User: The target is bacterial ATPase P, possibly a single domain of it: MDSEYEGIRVEIPGREPLVLSQLLLDFTGTLSCDGVLTPGLSQRLKALGQKLRITVLTADTFGTAAGQLEGLPLQLHLIETGYDKAVFLSGLNSSETAAVGNGRNDVEMVREAALGIAVIGPEACAAELISAAKIVCHDAVAALDLLLNPLRIKATLRD

The starting design is a 74-residue minibinder: VTVSELKRQRFQAVENYDAKNQVILREYLALARSGEDNEAEKARLKREARRLFRKFKREMRVFQKAIREAARAQ

Computed backbone of the complex, before any changes:
């Protein structure tokens, strides 16, 4: 698997090290607002695609997501329900996956990921998701920057 | 069949789904960019993608059940 990606390793004092090879992203409300990809995410997705296998999940694959994500180093997949996100997570080895979402339908994915991140963003964040996440970010830009600057993960999760 | 082998087969099924889905998305985007009236072809590709995804979901549920059963037997 897996040798194609550098990965991200975070040593967290007092805890098991976090070793990530995969990133699972919700599109609607997480990477986008009103269907429009948030400015600055394309560059960050390109940089992260060198380190992690990136999968974007959305019910709106053929709406706005496919055109806006074209050419980026990621896989885009159709889903029908929030449970489908957890199914993908289980197939990708949840112990090496970071997951980012904003909605109540992201709770299972975010809870079960090795690093579950809730983003507040302009479309709000479900309260239950915040309880399920290990880290809460103001938006998707901050969430991707967290992964690009992994010492921030260490600083946030240490005792 | 071991839990480890079932998990490898499950990951292979994800890879196979990824490859087929990518073909459909590529064809869809080419049609969308062409400027021609091809709404019927676009609708067919959307139906094909949904069918592919539903088949993939069924496969994942079968793997999840098999893995759970194999883990209990060990």
């Amino acid at each position: 698997m897996d040798s194609e990606y550098e990965g991200i390793r975070v040593e967290i004092p007092g805890r098991e090290p976090l070793v990530l090879s995969q990133l699972l992203l919700d599109f609607t409300g997480t990477l986008s607002c009103d269907g429009v990809l948030t400015p600055g995410l394309s560059q960050r997705l390109k940089a992260l695609g060198q380190k992690l296998r990136i999968t974007v999940l959305t019910a709106d694959t053929f709406g706005t997501a496919a055109g806006q994500l074209e050419g980026l180093p990621l896989q885009l997949h159709l889903i029908e329900t929030g449970y489908d996100k957890a199914v993908f997570l289980s197939g990708l080895n949840s112990s090496e996956t970071a997951a980012v979402g904003n909605g109540r339908n992201d709770v299972e994915m975010v809870r079960e990921a090795a690093l579950g991140i809730a983003v507040i963003g302009p479309e709000a964040c479900a309260a239950e998701l915040i309880s399920a996440a290990k880290i809460v970010c103001h938006d998707a830009v901050a969430a991707l920057d967290l992964l690009l600057n992994p010492l921030r993960i260490k600083a946030t999760l240490r005792d | 069949v071991t839990v480890s082998e079932l998990k490898r087969q499950r990951f292979q099924a994800v890879e196979n789904y990824d490859a087929k889905n990518q073909v459909i998305l590529r064809e869809y985007l080419a049609l969308a960019r062409s400027g021609e009236d091809n709404e019927a072809e676009k609708a067919r590709l959307k139906r094909e993608a949904r069918r592919l995804f539903r088949k993939f979901k069924r496969e994942m549920r079968v793997f999840q059940k098999a893995i759970r059963e194999a883990a209990r037997a060990q």

Where do they meet?

Model: Two binder helices lie across the target's Q75 to I79 strand, flanked by its D60 to G63 loop and its helix spanning D84 to L92. Every structure and binding verdict here comes from computation, not experiment. Each round is compared with the working design, the best variant so far.

User: Binder F56 rests against target F88. What does F56D do?

Model: It causes a large predicted loss, and no reliable bound arrangement emerges. Replacing an aromatic ring with a short, charged side chain is probably costly beside the hydrophobic F88.

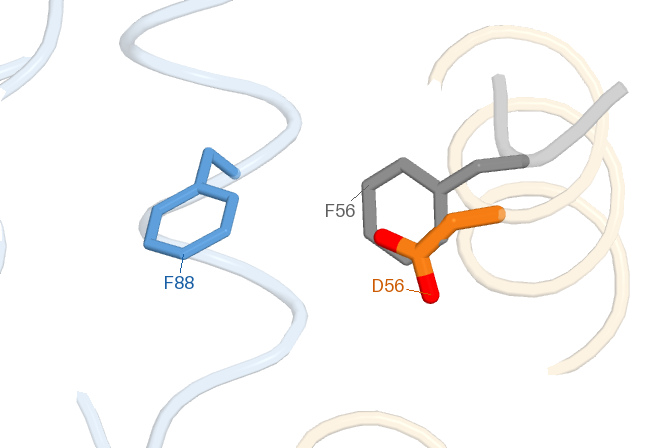
F56D beside target F88, with the old side chain gray, the new one orange and target residues blue. Dashes in these pictures mark polar contacts in a single prediction; the discussion ignores those that don't recur across predictions.

User: Binder F53 touches target L78, I79, E80 and D84. How about F53L?

Model: Predicted affinity increases greatly, and F53L enters the working design. Leucine keeps target I79 and E80, gives up L78 and D84, and reaches F88. The smaller hydrophobic side chain may fit better between strand and helix.

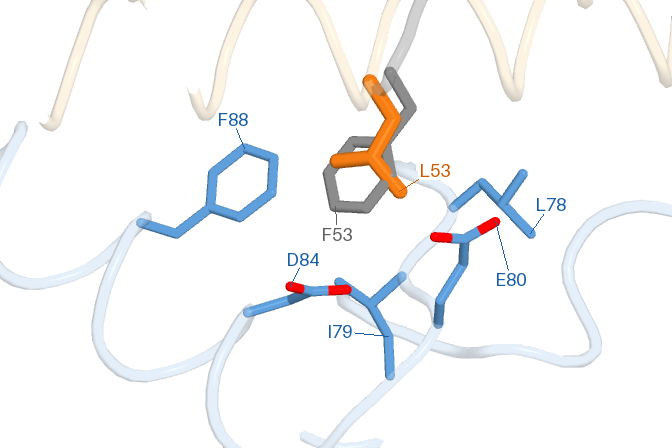
F53L with target L78, I79, E80, D84 and F88.

User: Binder K46 leans on target F62, while binder R50 grazes L78 and E80. What about K46N with R50K?

Model: The pair gives a predicted gain, and both are kept. N46 contacts target T61 and hydrogen-bonds to the F62 backbone, while K50 bonds to the D60 backbone. Binder Y28 shifts its backbone bond from target F62 to G63 and picks up A66. A better polar match to the loop seems likely, though neither mutation can be credited alone.

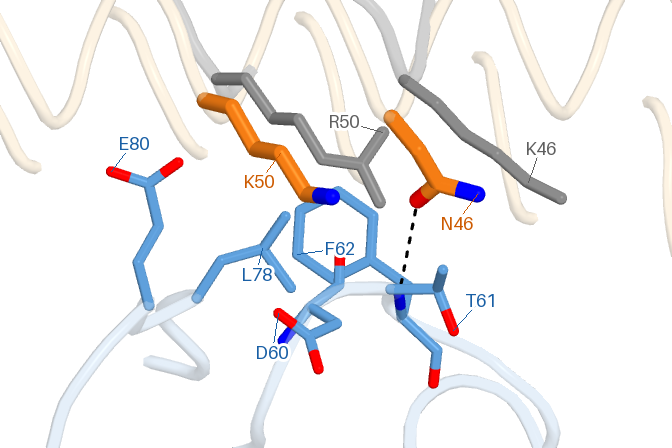
K46N and R50K with target D60, T61, F62, L78 and E80.

User: Binder R10 hydrogen-bonds to the target's S90 backbone and touches G91. Binder N21 bonds to target H77 and the L76 backbone. What happens with R10L and N21S?

Model: Computed binding goes down sharply, leaving no trustworthy model of the complex. Leucine's side chain cannot hydrogen-bond and serine may be too short to reach the strand, so either could be responsible.

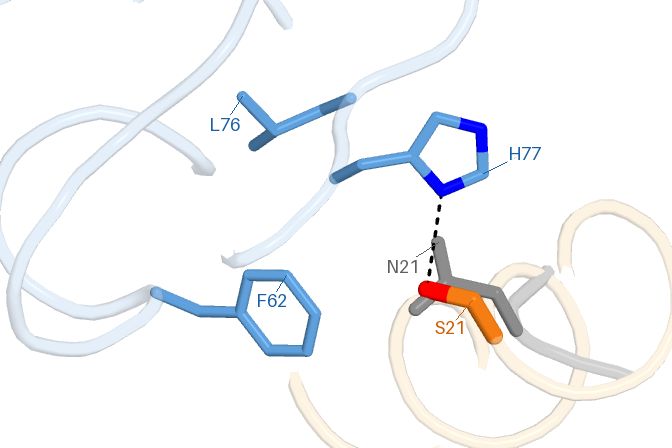
N21S with target F62, L76 and H77.

User: Binder V14 sits against target G91. How does V14I fare?

Model: It is inferior by the score. Isoleucine still meets G91, but binder F11 loses target L92. The helices may approach too closely at this glycine to accommodate an extra methyl group.

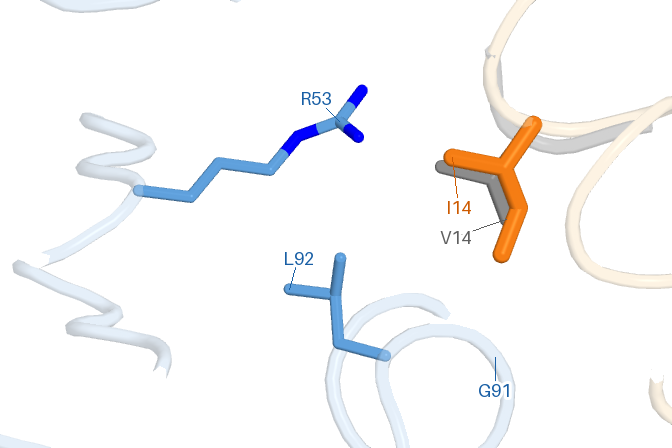
V14I with target R53, G91 and L92.

User: Binder D18 forms a salt bridge with target R53, touches Q75 and hydrogen-bonds to H77. And D18P?

Model: That is predicted to be deleterious. Proline still touches Q75 and H77 but makes neither polar interaction, and binder R10 loses target S90 and G91. Besides removing the charge, proline probably distorts the first helix.

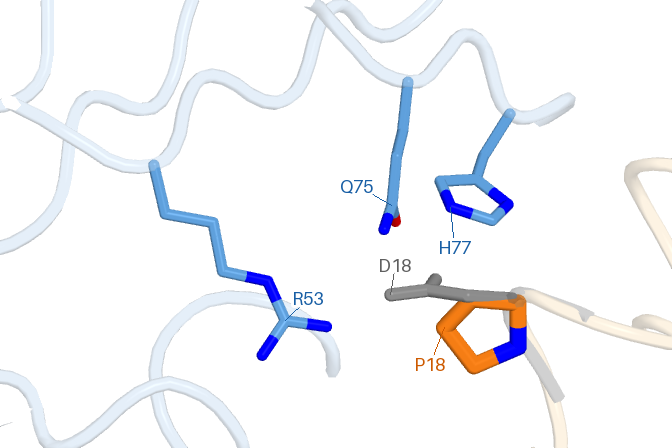
D18P with target R53, Q75 and H77.

User: Binder A49 nestles against target F62 and L78. What comes of A49L?

Model: Predicted affinity decreases. Leucine retains only F62, and binder Y28 and N46 lose their hydrogen bonds to the target loop. The added bulk plausibly nudges that loop away.

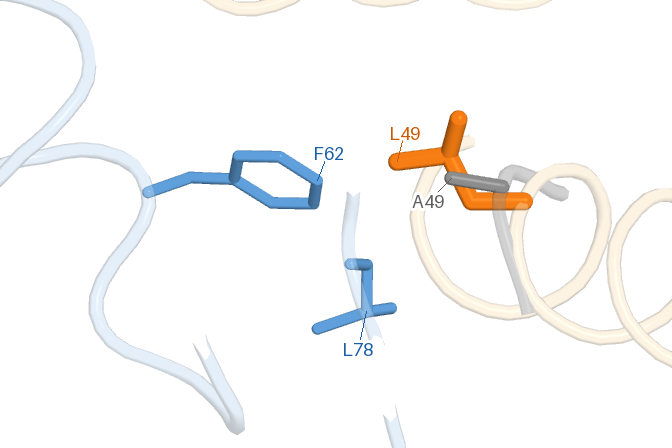
A49L with target F62 and L78.

User: Suppose N21F and F56K come together, changing the binder residues that meet target L76 and H77, and target F88, respectively?

Model: The predicted loss is large, and the binder cannot be placed with confidence. A ring replaces a hydrogen-bonding amide and a charge replaces a hydrophobic contact, so both sites are probably mismatched.

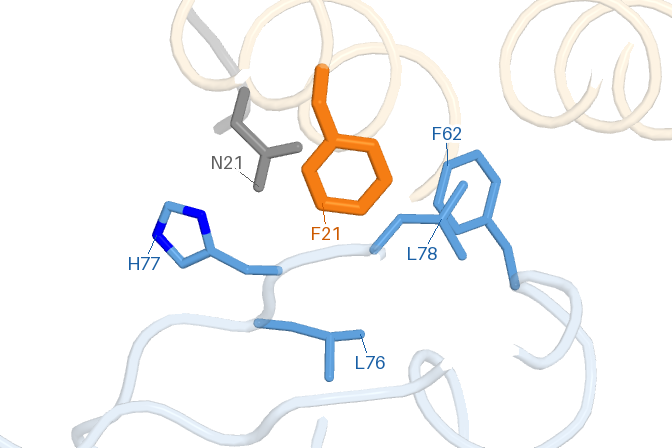
N21F with target F62, L76, H77 and L78.

User: What about R10N alone, where the binder's arginine reaches target S90 and G91?

Model: Computed binding goes down. Asparagine only brushes those residues, although binder Q64 gains a contact with S90. It seems too short to reproduce arginine's bond to the backbone.

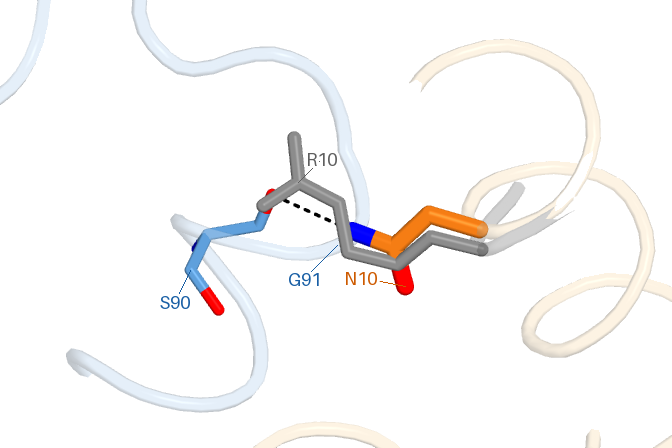
R10N with target S90 and G91.

User: Binder F11 contacts target M1, R53 and L92, and binder L29 contacts A66 and E70. How do F11E and L29R do?

Model: They are far inferior by the score. E11 has no lasting target contact, whereas R29 keeps both neighbors and adds a hydrogen bond to the A66 backbone. Lost aromatic packing is a plausible cause, but the round does not separate the mutations.

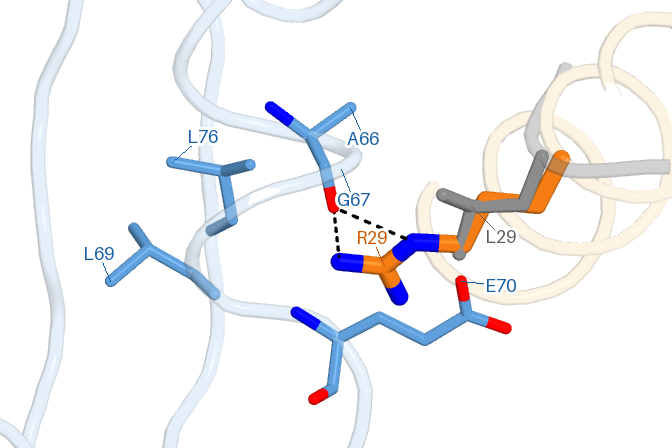
L29R with target A66, G67, L69, E70 and L76.

User: And L29N by itself, at that same contact with target A66 and E70?

Model: It is predicted to be neutral, so the working design keeps leucine. Asparagine touches both residues too, though binder F11 slips off target L92. Position 29 apparently need not be hydrophobic.

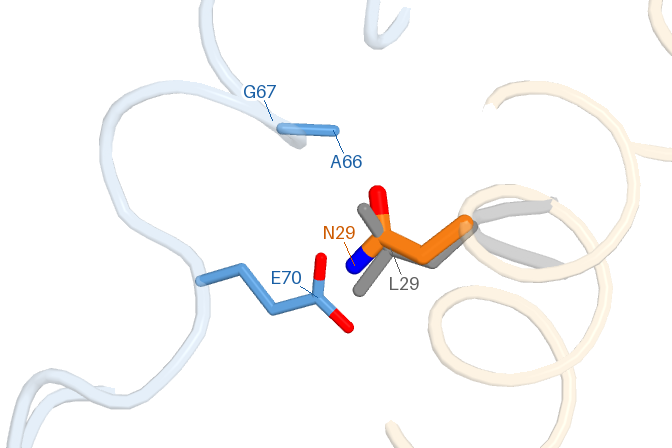
L29N with target A66, G67 and E70.

User: Binder R54 forms a salt bridge with target E80. What if R54E accompanies L29H, beside target A66 and E70?

Model: Predicted affinity decreases steeply. H29 keeps leucine's partners, but E54 puts a negative charge near E80, and binder Y28 and N46 lose their loop bonds. Repulsion probably contributes, despite a new bridge from binder K50 to E80, and histidine's share is unknown.

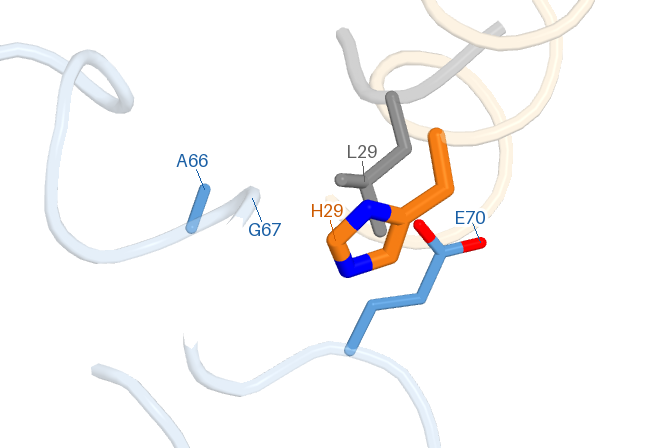
L29H with target A66, G67 and E70.

User: With binder F11 on target M1, R53 and L92, and binder A49 on F62 and L78, what do F11W and A49F give?

Model: They give a large predicted loss. W11 meets target Q22, R53 and L92, and F49 keeps both partners, but binder N46 and K50 lose their backbone bonds to the loop. This resembles A49L and suggests crowding, although tryptophan may also matter.

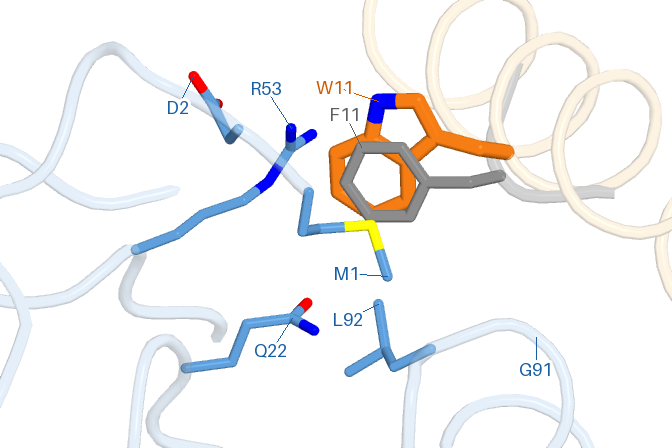
F11W with target M1, D2, Q22, R53, G91 and L92.

User: Binder Y28 lies on target F62 and A66 and bonds to the G63 backbone, while binder R33 pairs with E70. What about Y28H plus R33V?

Model: Computed binding goes far down. H28 shifts to target T61 and F62, bonding to the T61 backbone. V33 makes no stable contact, and binder L29 loses A66 and E70. Together the mutations seem to loosen this end of the first helix.

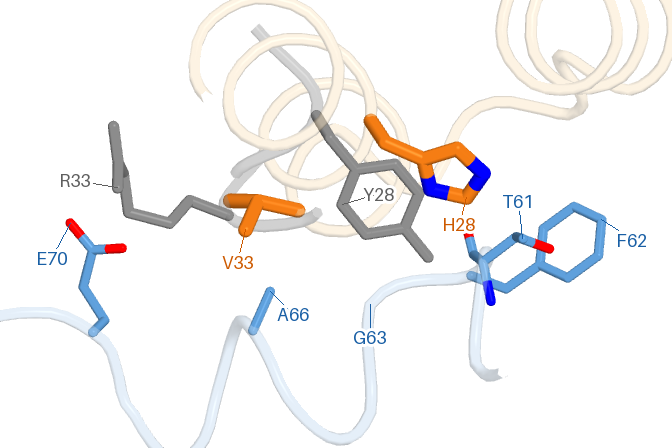
Y28H and R33V with target T61, F62, G63, A66 and E70.

User: Binder K50 hydrogen-bonds to the target's D60 backbone. How does K50L compare?

Model: Predicted affinity is essentially unchanged, and K50 stays. Leucine leaves D60 for target L78 and E80, so new packing may offset the missing bond.

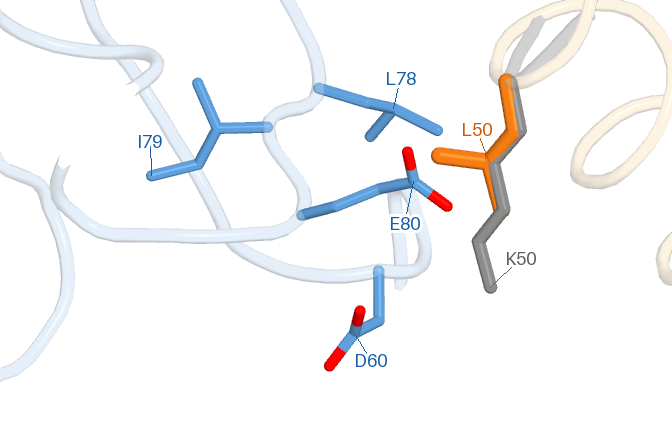
K50L with target D60, L78, I79 and E80.

User: Binder I24 only skims target F62, while binder Y28 engages F62, G63 and A66. What follows from I24S and Y28K?

Model: The combination is predicted to be strongly deleterious. S24 has no persistent contact, and K28 merely grazes target D60, T61 and L78. Losing tyrosine's ring and hydrogen bond is a likely reason, but serine could also weaken the helix.

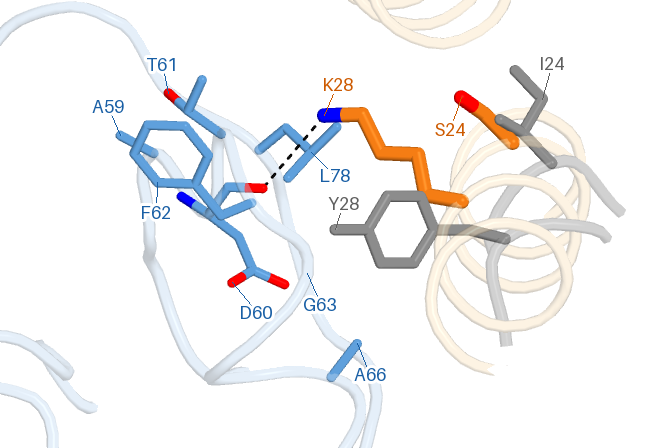
Y28K and I24S with target A59, D60, T61, F62, G63, A66 and L78.

User: Binder L25 touches target F62 and L76, and binder F11 touches M1, R53 and L92. How about F11I with L25F?

Model: By the score, that variant is much inferior. I11 falls out of steady contact, while F25 keeps its partners and adds target A66. Isoleucine may lack the ring's reach, or F25 may be too bulky.

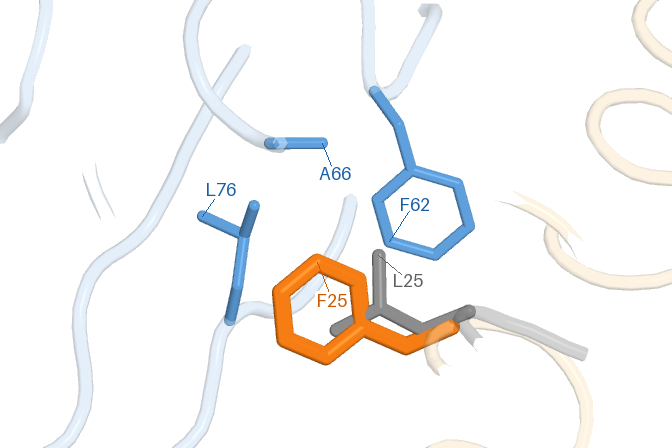
L25F with target F62, A66 and L76.

User: Binder Y17 lies against target H77 and F88. What does Y17L do?

Model: Computed binding goes up, and Y17L joins the working design. Leucine keeps both partners. Binder Q22 gains a hydrogen bond to target Q75, binder K50 reaches E80 and binder F56 reaches V87, although target H77 loses its bond to N21 and its packing with D18. The smaller side chain may let the helices settle more favorably.

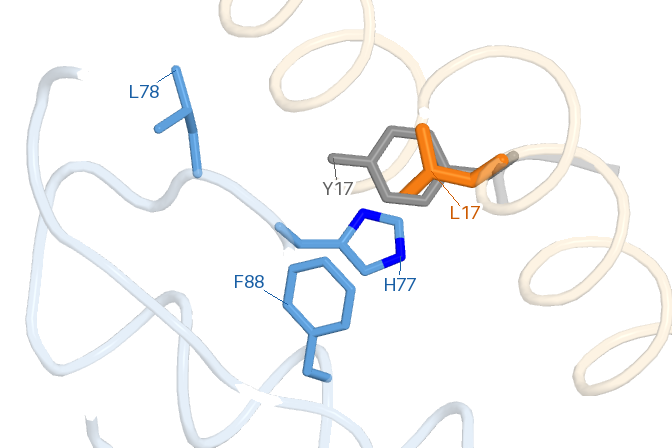
Y17L with target H77, L78 and F88.

User: Binder L53 contacts target I79, E80 and F88. And L53M?

Model: There is no clear predicted gain or loss, so leucine remains. Methionine keeps I79 and F88 and trades E80 for target H77. This site appears to accept either aliphatic side chain more readily than phenylalanine.

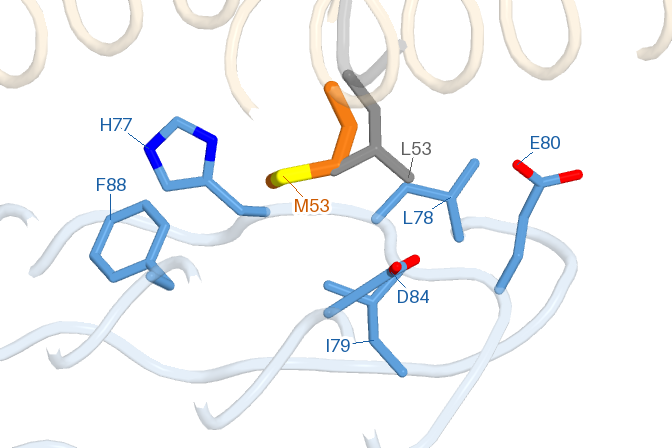
L53M with target H77, L78, I79, E80, D84 and F88.

User: Which design comes out best overall?

Model: It carries Y17L, K46N, R50K and F53L, is far superior to the start by the score, and has a confidently modelled interface. Its sequence is: VTVSELKRQRFQAVENLDAKNQVILREYLALARSGEDNEAEKARLNREAKRLLRKFKREMRVFQKAIREAARAQ

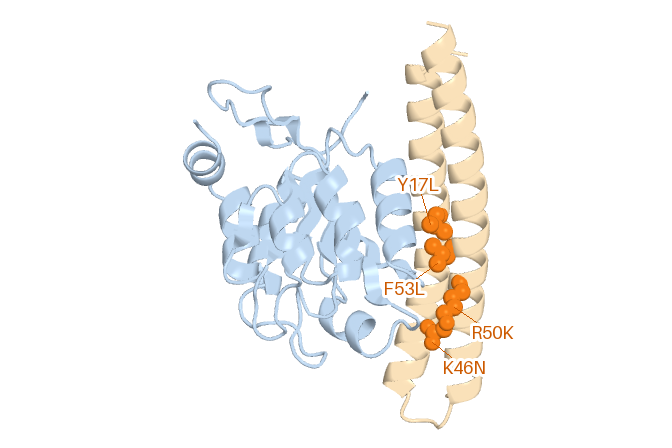
The final complex, with the target pale blue, the binder pale orange and side chains that differ from the start as orange spheres.

User: What does this target want from a binder?

Model: Around target F88, the predictions favor medium-sized hydrophobic side chains, with leucine at binder position 17 and leucine or methionine at 53, alongside the aromatic F56. They favor small residues at close approaches: binder V14 against target G91, and A49 against F62 and L78.

The favored polar contacts run from binder R10 to target S90, D18 to R53 and H77, N21 to L76, and N46 to F62, with binder R33, R54 and K57 facing the acidic E70, E80 and D84. The binder's F11 and Y28 rings also look worth keeping. The evidence for F11, N21, Y28, R33, N46 and R54 comes only from paired mutations, however, and K57 is never varied. Binder positions 29 and 50 allow some latitude.

The predictions argue against charge at binder position 56, extra bulk at 14 or 49, proline at 18, a shorter side chain at 10 and, probably, an acidic residue facing target E80.